Nanobody variants against a Streptomyces DUF1508 domain-containing protein

Target sequence: MTVTKDVDGADGGERPDTSGARCRIDVDADGAYSWRVVAQNGRVVAVSARPYGEYGHCRSAFETLCRDHAELAGAVQHTAGGNGWMWLLRDAAGGVVAVSARPYERHSTCRAAWQRFRALLTDMVEVTGSCP

Starting nanobody (VHH): QVQLQESGGGLVQAGGSLRLSCAASGSDIILYIMGWYRQAPGKQRELVAHSDLGGGTKYADSVKGRFTISRDNAKNTVYLQMNSLKPEDTAVYYCNAKDESSSPGIRDYWGQGTQVTVSS

This is the structural model for those sequences.
Amino acid sequence: MTVTKDVDGADGGERPDTSGARCRIDVDADGAYSWRVVAQNGRVVAVSARPYGEYGHCRSAFETLCRDHAELAGAVQHTAGGNGWMWLLRDAAGGVVAVSARPYERHSTCRAAWQRFRALLTDMVEVTGSCP
Amino acid sequence: QVQLQESGGGLVQAGGSLRLSCAASGSDIILYIMGWYRQAPGKQRELVAHSDLGGGTKYADSVKGRFTISRDNAKNTVYLQMNSLKPEDTAVYYCNAKDESSSPGIRDYWGQGTQVTVSS
Repeated sequence: MTVTKDVDGADGGERPDTSGARCRIDVDADGAYSWRVVAQNGRVVAVSARPYGEYGHCRSAFETLCRDHAELAGAVQHTAGGNGWMWLLRDAAGGVVAVSARPYERHSTCRAAWQRFRALLTDMVEVTGSCP
Repeated sequence: QVQLQESGGGLVQAGGSLRLSCAASGSDIILYIMGWYRQAPGKQRELVAHSDLGGGTKYADSVKGRFTISRDNAKNTVYLQMNSLKPEDTAVYYCNAKDESSSPGIRDYWGQGTQVTVSS
């Protein structure tokens, strides 16, 4: 499915396009695994807040996020440089499990991005049920 | 793109303390998993501590309770407080920033390193 670019500005009014979005799990040279959600255009939109020692733990963490995201608490925080906002998601124990991949210029845009990400997770569960 | 400069290394007697600093430029450290690694002569580089994107920390077993990683986001600087130093802590210490948002894979940025020597 081809995503049309001319209607998806900063508003939160349209359903996220999940046709090309996917989870990728990558490892660094130290053996640490991280999950990333990558949009169809190749942009990383969300990342795991912490690295994992094993692939299976990383995959399970993402699958749990997809299953339980409605129970997660979202927050928007100001970057230290004063030039942006980032969203983060916390589990019930207060641990941060996911963060936005980049800063946003405005608080409202960042909040809308958080809402779009949660909708994207719902669609990924309905279509695939897991990381590719 | 992010550039990292370590400082604070030196010679110290066993039982002493040092604080390493890693000043970052070109990007905000809040965007990175920040870490300290070390490499002793003839050994592989190993993780000492990291500070993740959510403020969580992790330490190598050999340094738990003695070393503390921290951030000062306003100064764009990461620290490693090293207490109760032992001769086996002797190594070059490197600052690292991991960009999980990079594509196609995770990109690592490294400082030049700072020598820590602990005499007995």

The site on this Streptomyces DUF1508 domain-containing protein was made of strands and the loops beside them. The nanobody's CDR1 lay against target Thr79, Met86, Pro103 and Pro51, and its CDR2 against Ala49, Arg50, Pro51 and Val99. CDR3 crossed a more polar surface that included target Asp26, Asp28, Asp30, Ser34, Arg36 and Ser48, while framework Tyr37 hydrogen-bonded to target Asp30.

All structures and outcomes here were computed, and no affinity was measured. Residues are numbered sequentially along each chain, without an antibody numbering scheme. Every change was in the binder, and each variant was built on and compared with the current lead, initially the starting nanobody.

Variant 1. Asp28Ile came out far behind in the prediction. Binder Asp28, in CDR1, had only grazed target Thr79, and with isoleucine there the nanobody could not be placed reliably on the target. The change swapped a charge for a branched hydrocarbon, but so faint an original contact did not explain the loss.

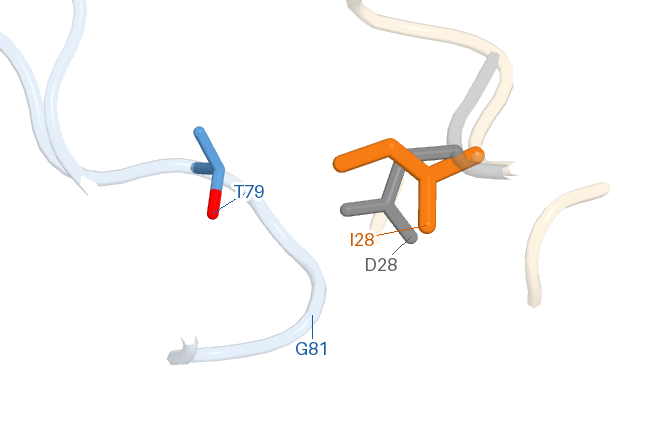
Asp28Ile laid onto the lead's pose, with the old side chain in gray, the new one in orange, and target Thr79 and Gly81 in blue. Dashes in these pictures mark polar contacts in a single prediction; the discussion ignores those that don't recur across predictions.

Variant 2. Leu31Ile was predicted to bind more weakly. This CDR1 leucine had rested against target Met86 and Pro103, whereas isoleucine kept only Met86. Binder His50 also lost target Pro51, and the backbone of binder Pro104 lost its hydrogen bond to target Arg36. Isoleucine branches closer to the backbone, so it probably fitted this nonpolar patch less well despite being the same size.

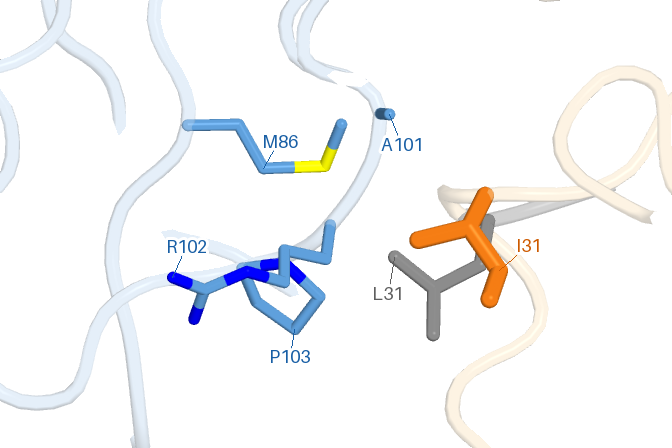
Leu31Ile with target Met86, Ala101, Arg102 and Pro103.

Variant 3. Gly54Ile/Ser103Asn fell well behind the current lead in the prediction, and no dependable pose emerged. Gly54 in CDR2 had brushed target Ala49 and Val96, and Ser103 in CDR3 had brushed target Arg36 and Gly42. Both replacements added bulk, and losing glycine also restricts the backbone, but their effects could not be separated.

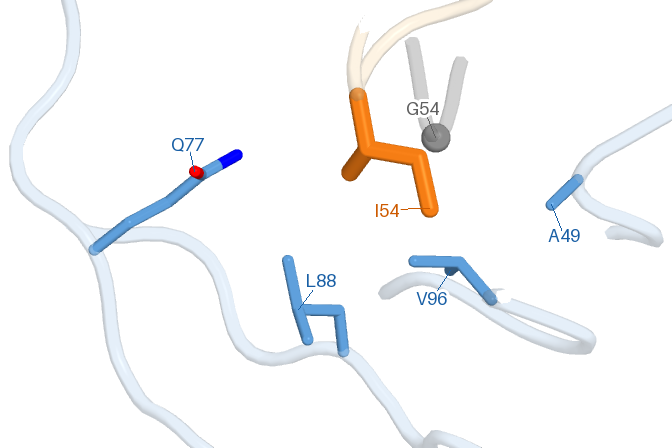
Gly54Ile laid onto the lead's pose, with target Ala49, Gln77, Leu88 and Val96.

Variant 4. With Asp28Tyr, predicted binding was much weaker. An aromatic ring replaced the binder's small acid at the edge of target Thr79, and the complex had no trustworthy arrangement. Neither hydrophobic replacement had suited the starting design at this position, for reasons the contacts left open.

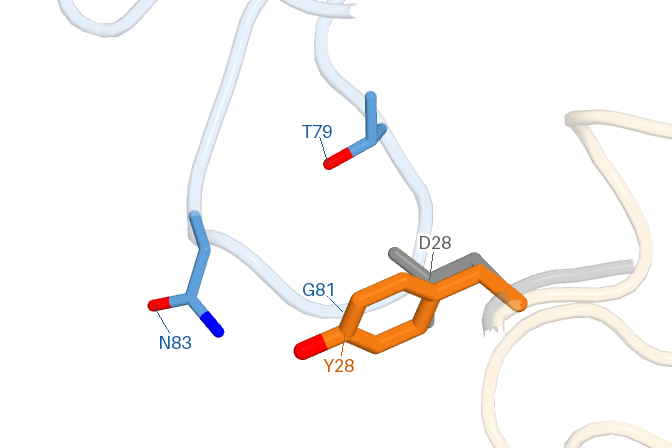
Asp28Tyr laid onto the lead's pose, with target Thr79, Gly81 and Asn83.

Variant 5. Asp52Leu/Ser102Trp came out far behind in the prediction, with the nanobody's placement uncertain. Asp52 in CDR2 had lain against target Ala49 and Arg50, and leucine removed a negative charge from beside that arginine. Ser102 in CDR3 had hydrogen-bonded through its backbone to target Arg36, where tryptophan may have been too bulky. Either change could have been responsible.

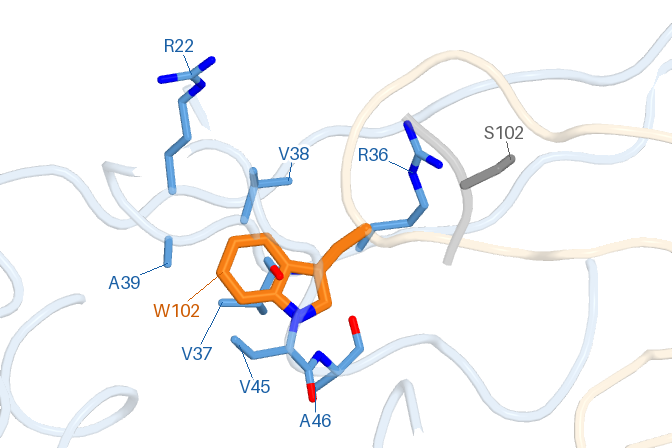
Ser102Trp laid onto the lead's pose, with target residues including Arg22, Arg36, Val38 and Val45.

Variant 6. Ser102Tyr was predicted to bind far more weakly and gave no reliable complex. The serine's bond to target Arg36 had used the backbone, which tyrosine also has, so the ring may instead have disturbed how the loop sat. An aromatic residue here was thus enough on its own to upset the starting design.

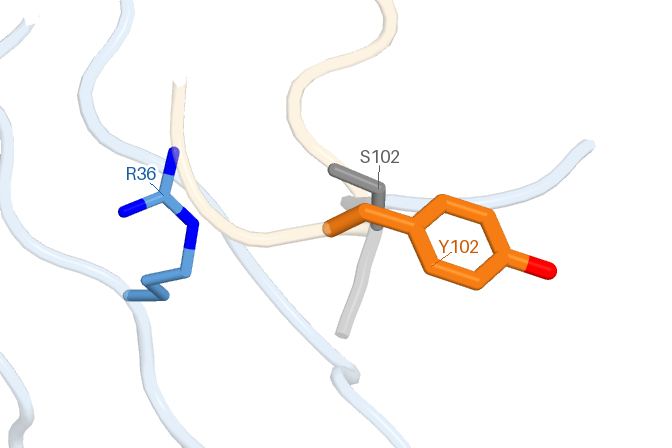
Ser102Tyr with target Arg36.

Variant 7. Ile30Arg trailed the current lead by a wide margin in the prediction. Binder Ile30, in CDR1, had leaned on target Thr79, and the arginine variant settled into no convincing pose. A long, charged side chain was probably a poor substitute at a compact, largely nonpolar contact.

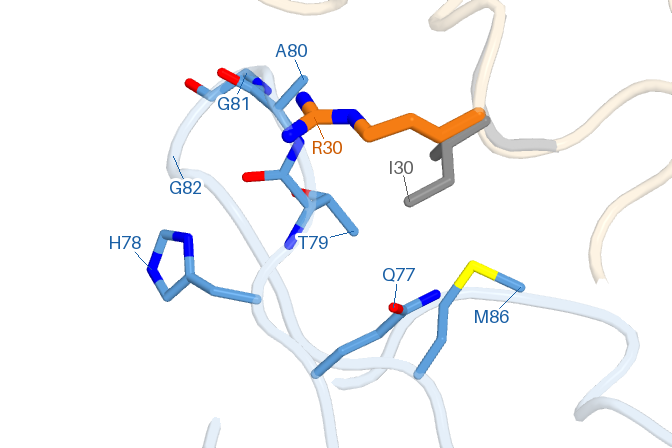
Ile30Arg laid onto the lead's pose, with the target stretch from Gln77 to Gly82, and Met86.

Variant 8. Leu53Ile/Glu100Trp was predicted to bind much more weakly, and its pose was unresolved. Leu53 in CDR2 had formed a backbone-to-backbone hydrogen bond with target Ala49 while touching Ala49 and Val99. Glu100 in CDR3 had hydrogen-bonded to target Ser34 and Ser48 and, through its backbone, to Arg36. Earlier branching at binder position 53 or a rigid ring at 100 could each have disrupted a well-connected spot.

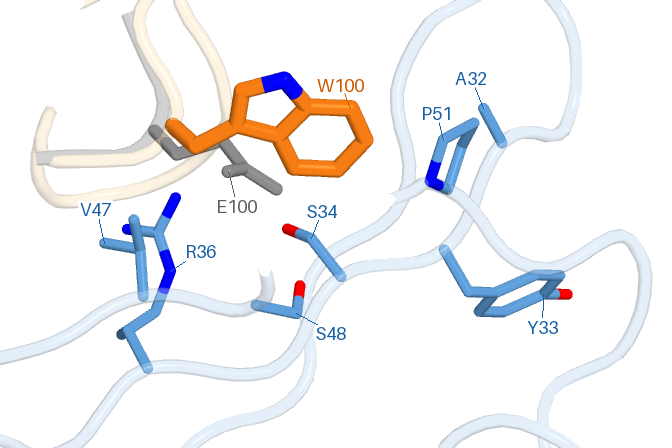
Glu100Trp with target residues including Ser34, Arg36, Val47, Ser48 and Pro51.

Variant 9. Lys98Leu came out a long way behind in the prediction. Lys98 in CDR3 had formed salt bridges with target Asp28 and Asp30, and no credible pose was found without it. Leucine cannot pair with carboxylates, which suggested that this acidic patch needed the lysine's positive charge.

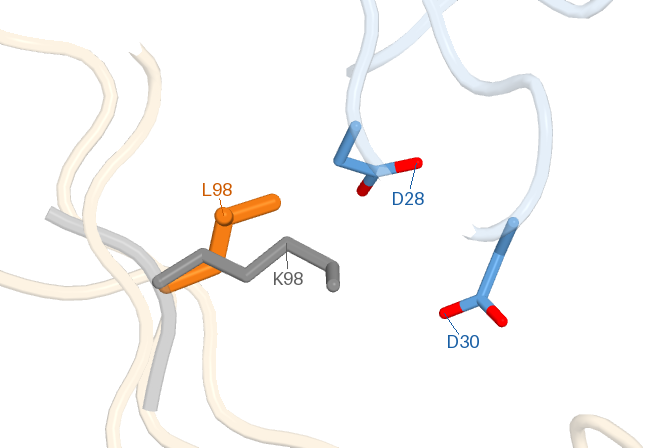
Lys98Leu laid onto the lead's pose, with target Asp28 and Asp30.

Variant 10. Glu100Arg/Ser103Gly came out far ahead in the prediction and became the current lead. Binder Arg100 kept the glutamate's hydrogen bonds to target Ser34, Ser48 and Arg36 and its packing against Ser34 and Val47, and it added a bond to the backbone of Ser48. Binder Gly103 made a backbone hydrogen bond to target Arg36, which the serine had only skimmed, while binder Ser102 gave up its own.

Elsewhere, binder Leu31 gained contact with target Arg102, and binder Ser101 bonded to the backbone of target Ala101. Arginine can donate hydrogen bonds to a backbone carbonyl, and glycine may have let the loop turn more easily around target Arg36. Neither change was tried alone, so the gain belonged to the pair.

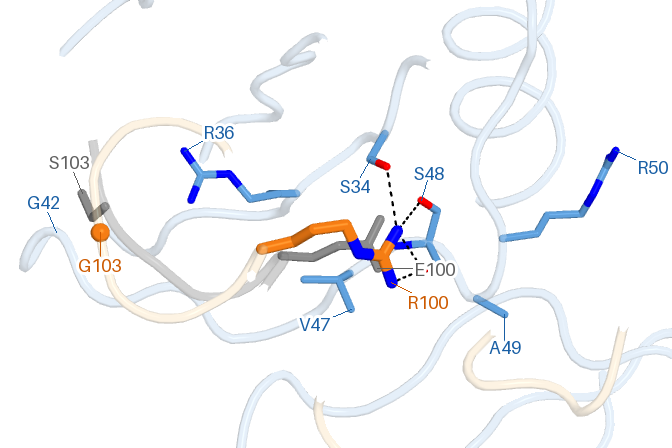
Glu100Arg/Ser103Gly with target residues including Ser34, Arg36, Gly42, Val47 and Ser48.

Variant 11. Ile106Arg was predicted to bind much more weakly than the current lead. This CDR3 isoleucine had covered target Asp26, Val27 and Asp28. Arginine formed a salt bridge with target Asp28 and hydrogen bonds to Ser34 and the Asp26 backbone, and other contacts appeared elsewhere. However, binder Arg100 lost its packing against target Ser34 and its backbone bond to Arg36, and binder Asp52 lost target Ala49. The new arginine may have competed with Arg100 for the same surface.

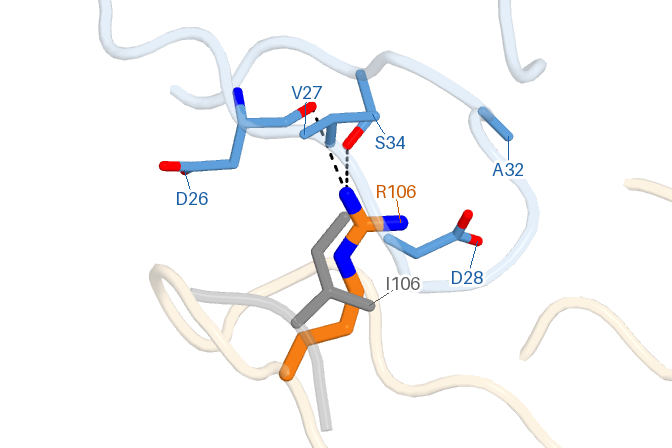
Ile106Arg with target Asp26, Val27, Asp28, Ala32 and Ser34.

Variant 12. Ile30Val was predicted to bind more tightly and was carried forward as the current lead. By then binder Ile30 touched both target Thr79 and Met86, and valine kept both. Valine has the same branching with one carbon fewer and may have fitted more comfortably, although the unchanged contacts did not account for the gain.

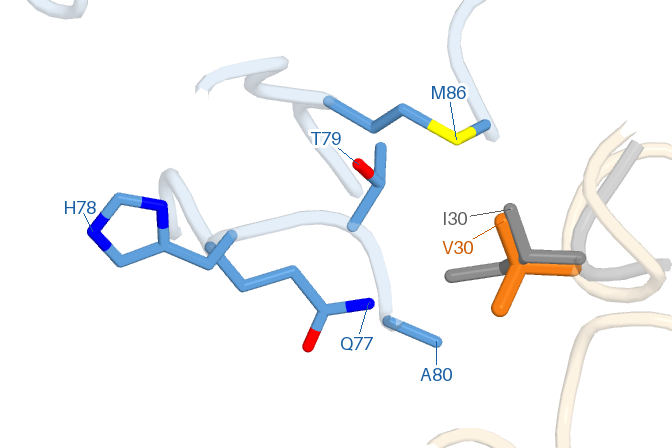
Ile30Val with target Gln77, His78, Thr79, Ala80 and Met86.

Variant 13. Arg100Tyr/Gly103Ser came out behind in the prediction. Tyrosine still lay against target Ser34 and Val47, kept the backbone bond to Arg36, and newly reached target Asp28 and Pro51, but it lacked arginine's hydrogen bonds to Ser34 and Ser48. Binder positions 103 and 104 lost their backbone bonds to target Arg36 as Ser102 regained one, and binder Ile33 lost target Pro51. The result was consistent with the Arg100/Gly103 network mattering, without showing which residue mattered more.

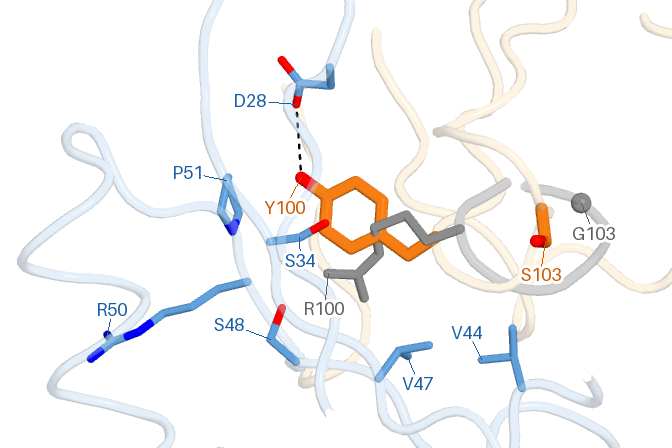
Arg100Tyr/Gly103Ser with target residues including Asp28, Ser34, Val47, Ser48 and Pro51.

Variant 14. For Gly54Ser/Ser101Tyr, predicted binding was far weaker. Binder Ser54 made firmer contact with target Val96 than glycine had. In CDR3, Tyr101 lay against target Ala101 and Arg102 but lost the serine's hydrogen bond to the Ala101 backbone. The added packing may not have repaid the loss of that bond or of glycine's flexibility.

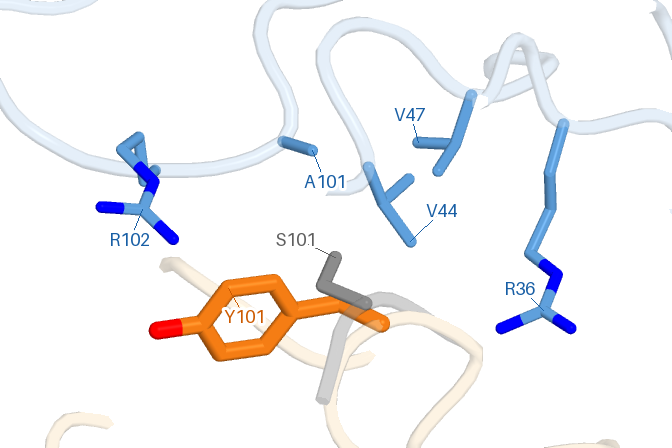
Ser101Tyr with target Arg36, Val44, Val47, Ala101 and Arg102.

Variant 15. Gly54Pro/Gly105Ala ended far behind in the prediction, without a well-defined binding mode. Binder Gly54 had made glancing contact with target Ala49 and Val96, as had Gly105 in CDR3 with target Asp26 and Arg36. Glycine permits backbone angles that proline and alanine disfavor, so either loop may have lost its shape.

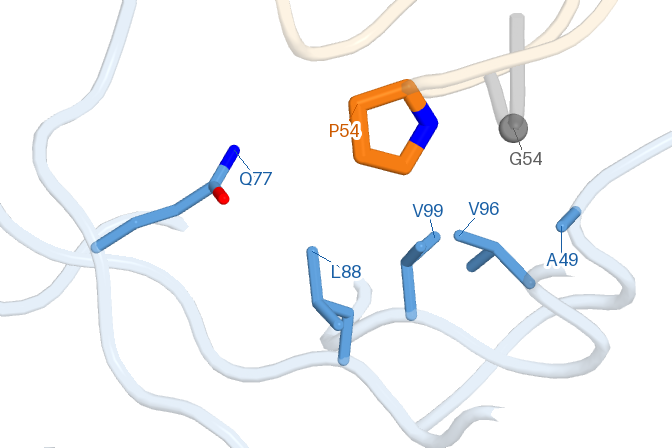
Gly54Pro laid onto the lead's pose, with target Ala49, Gln77, Leu88, Val96 and Val99.

Variant 16. Ser102Pro/Pro104Leu was predicted to bind far more weakly. Binder Pro102 gained a backbone hydrogen bond to target Arg36, where serine had had no lasting contact. Leu104, however, only skimmed target Arg24 and Arg36, both of which the Pro104 backbone had bonded, and binder Ser101 lost its packing against target Ala101. Moving the rigid proline along CDR3 probably reshaped the turn that faced these arginines.

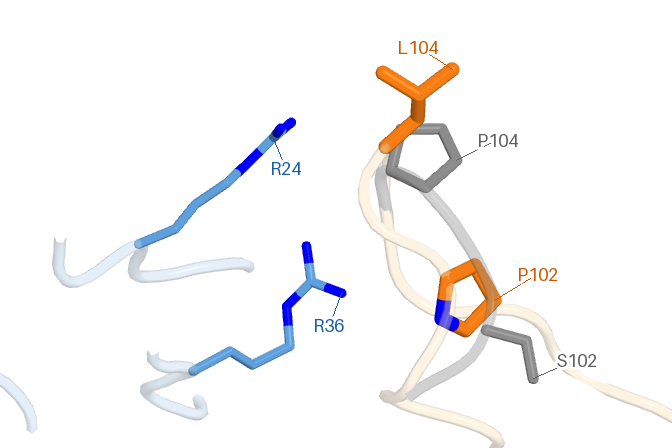
Ser102Pro/Pro104Leu with target Arg24 and Arg36.

Variant 17. Asp28Ile came out ahead in the prediction and became the current lead. Binder Asp28 had only grazed target Thr79 and Gly81, whereas isoleucine sat against Thr79, plausibly a good match for the threonine's methyl group. The same change had fared very poorly in variant 1, before Val30, Arg100 and Gly103 were present. Those residues may have steadied the pose enough for a peripheral contact to help.

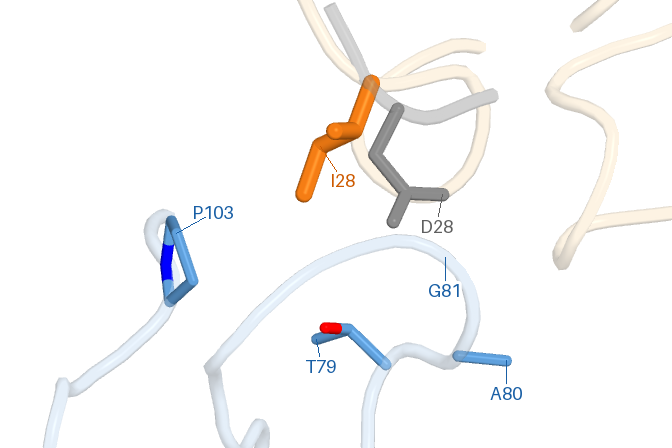
Asp28Ile with target Thr79, Ala80, Gly81 and Pro103.

Variant 18. Ile106Pro was predicted to bind more weakly. Isoleucine had touched target Asp26 and Asp28, but proline reached only Asp26. Binder Arg100 and Pro104 lost their backbone bonds to target Arg36 while Ser102 gained one, and binder Ile33 lost target Pro51. Proline's constrained backbone probably shifted the neighboring part of CDR3.

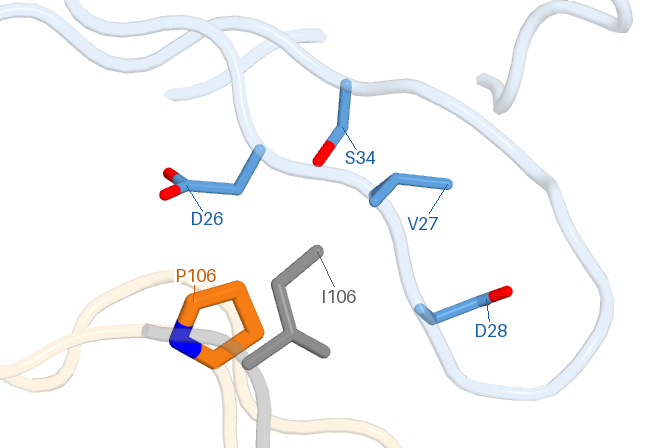
Ile106Pro with target Asp26, Val27, Asp28 and Ser34.

The best design overall was variant 17, which carried Asp28Ile/Ile30Val/Glu100Arg/Ser103Gly. It came out far ahead of the starting nanobody in the prediction, and its interface was modelled with confidence.

Final nanobody: QVQLQESGGGLVQAGGSLRLSCAASGSIIVLYIMGWYRQAPGKQRELVAHSDLGGGTKYADSVKGRFTISRDNAKNTVYLQMNSLKPEDTAVYYCNAKDRSSGPGIRDYWGQGTQVTVSS

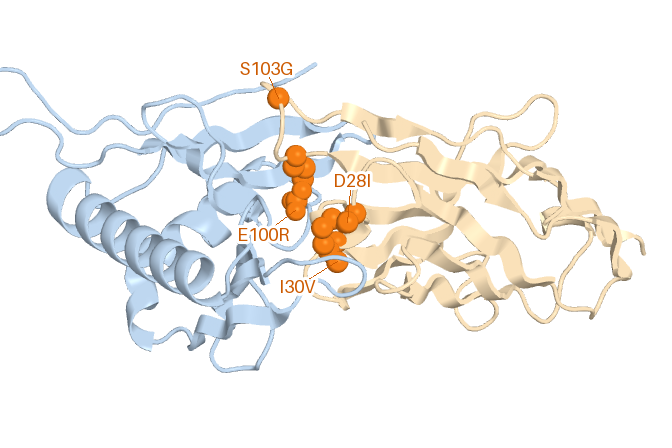
The final complex, with the target in pale blue, the binder in pale orange, and side chains that differ from the start as orange spheres.

On the target's polar face, the predictions favored a positive charge at binder position 98, where lysine paired with target Asp28 and Asp30, supported by the hydrogen bond from Tyr37 to Asp30. They favored Arg100 together with Gly103, the arginine bonding to target Ser34 and Ser48 and the backbones of Arg100, Gly103 and Pro104 engaging Arg36. The best design also kept a small hydroxyl at binder position 101 for the target Ala101 backbone, and isoleucine at 106 across target Asp26 and Asp28.

Around target Thr79, Met86 and Pro103, the predictions favored aliphatic side chains of the right shape: valine at binder position 30, leucine at 31, and isoleucine at 28 once the other retained changes were in place. Binder Ile33 covered target Pro51, while Asp52 and Leu53 held the surface around target Ala49, although these were never tested individually.

The predictions argued against arginine at binder positions 30 and 106, proline at 106, leucine at 98, and tyrosine at 28 or 102 in the starting design. Every variant that replaced Gly54 or put an aromatic residue at 100, 101 or 102 also fell behind, though most carried a second change. Overall, the predictions favored preserving CDR3's hydrogen bonds around target Ser34, Arg36 and Ser48 over adding bulk or a new salt bridge at their expense.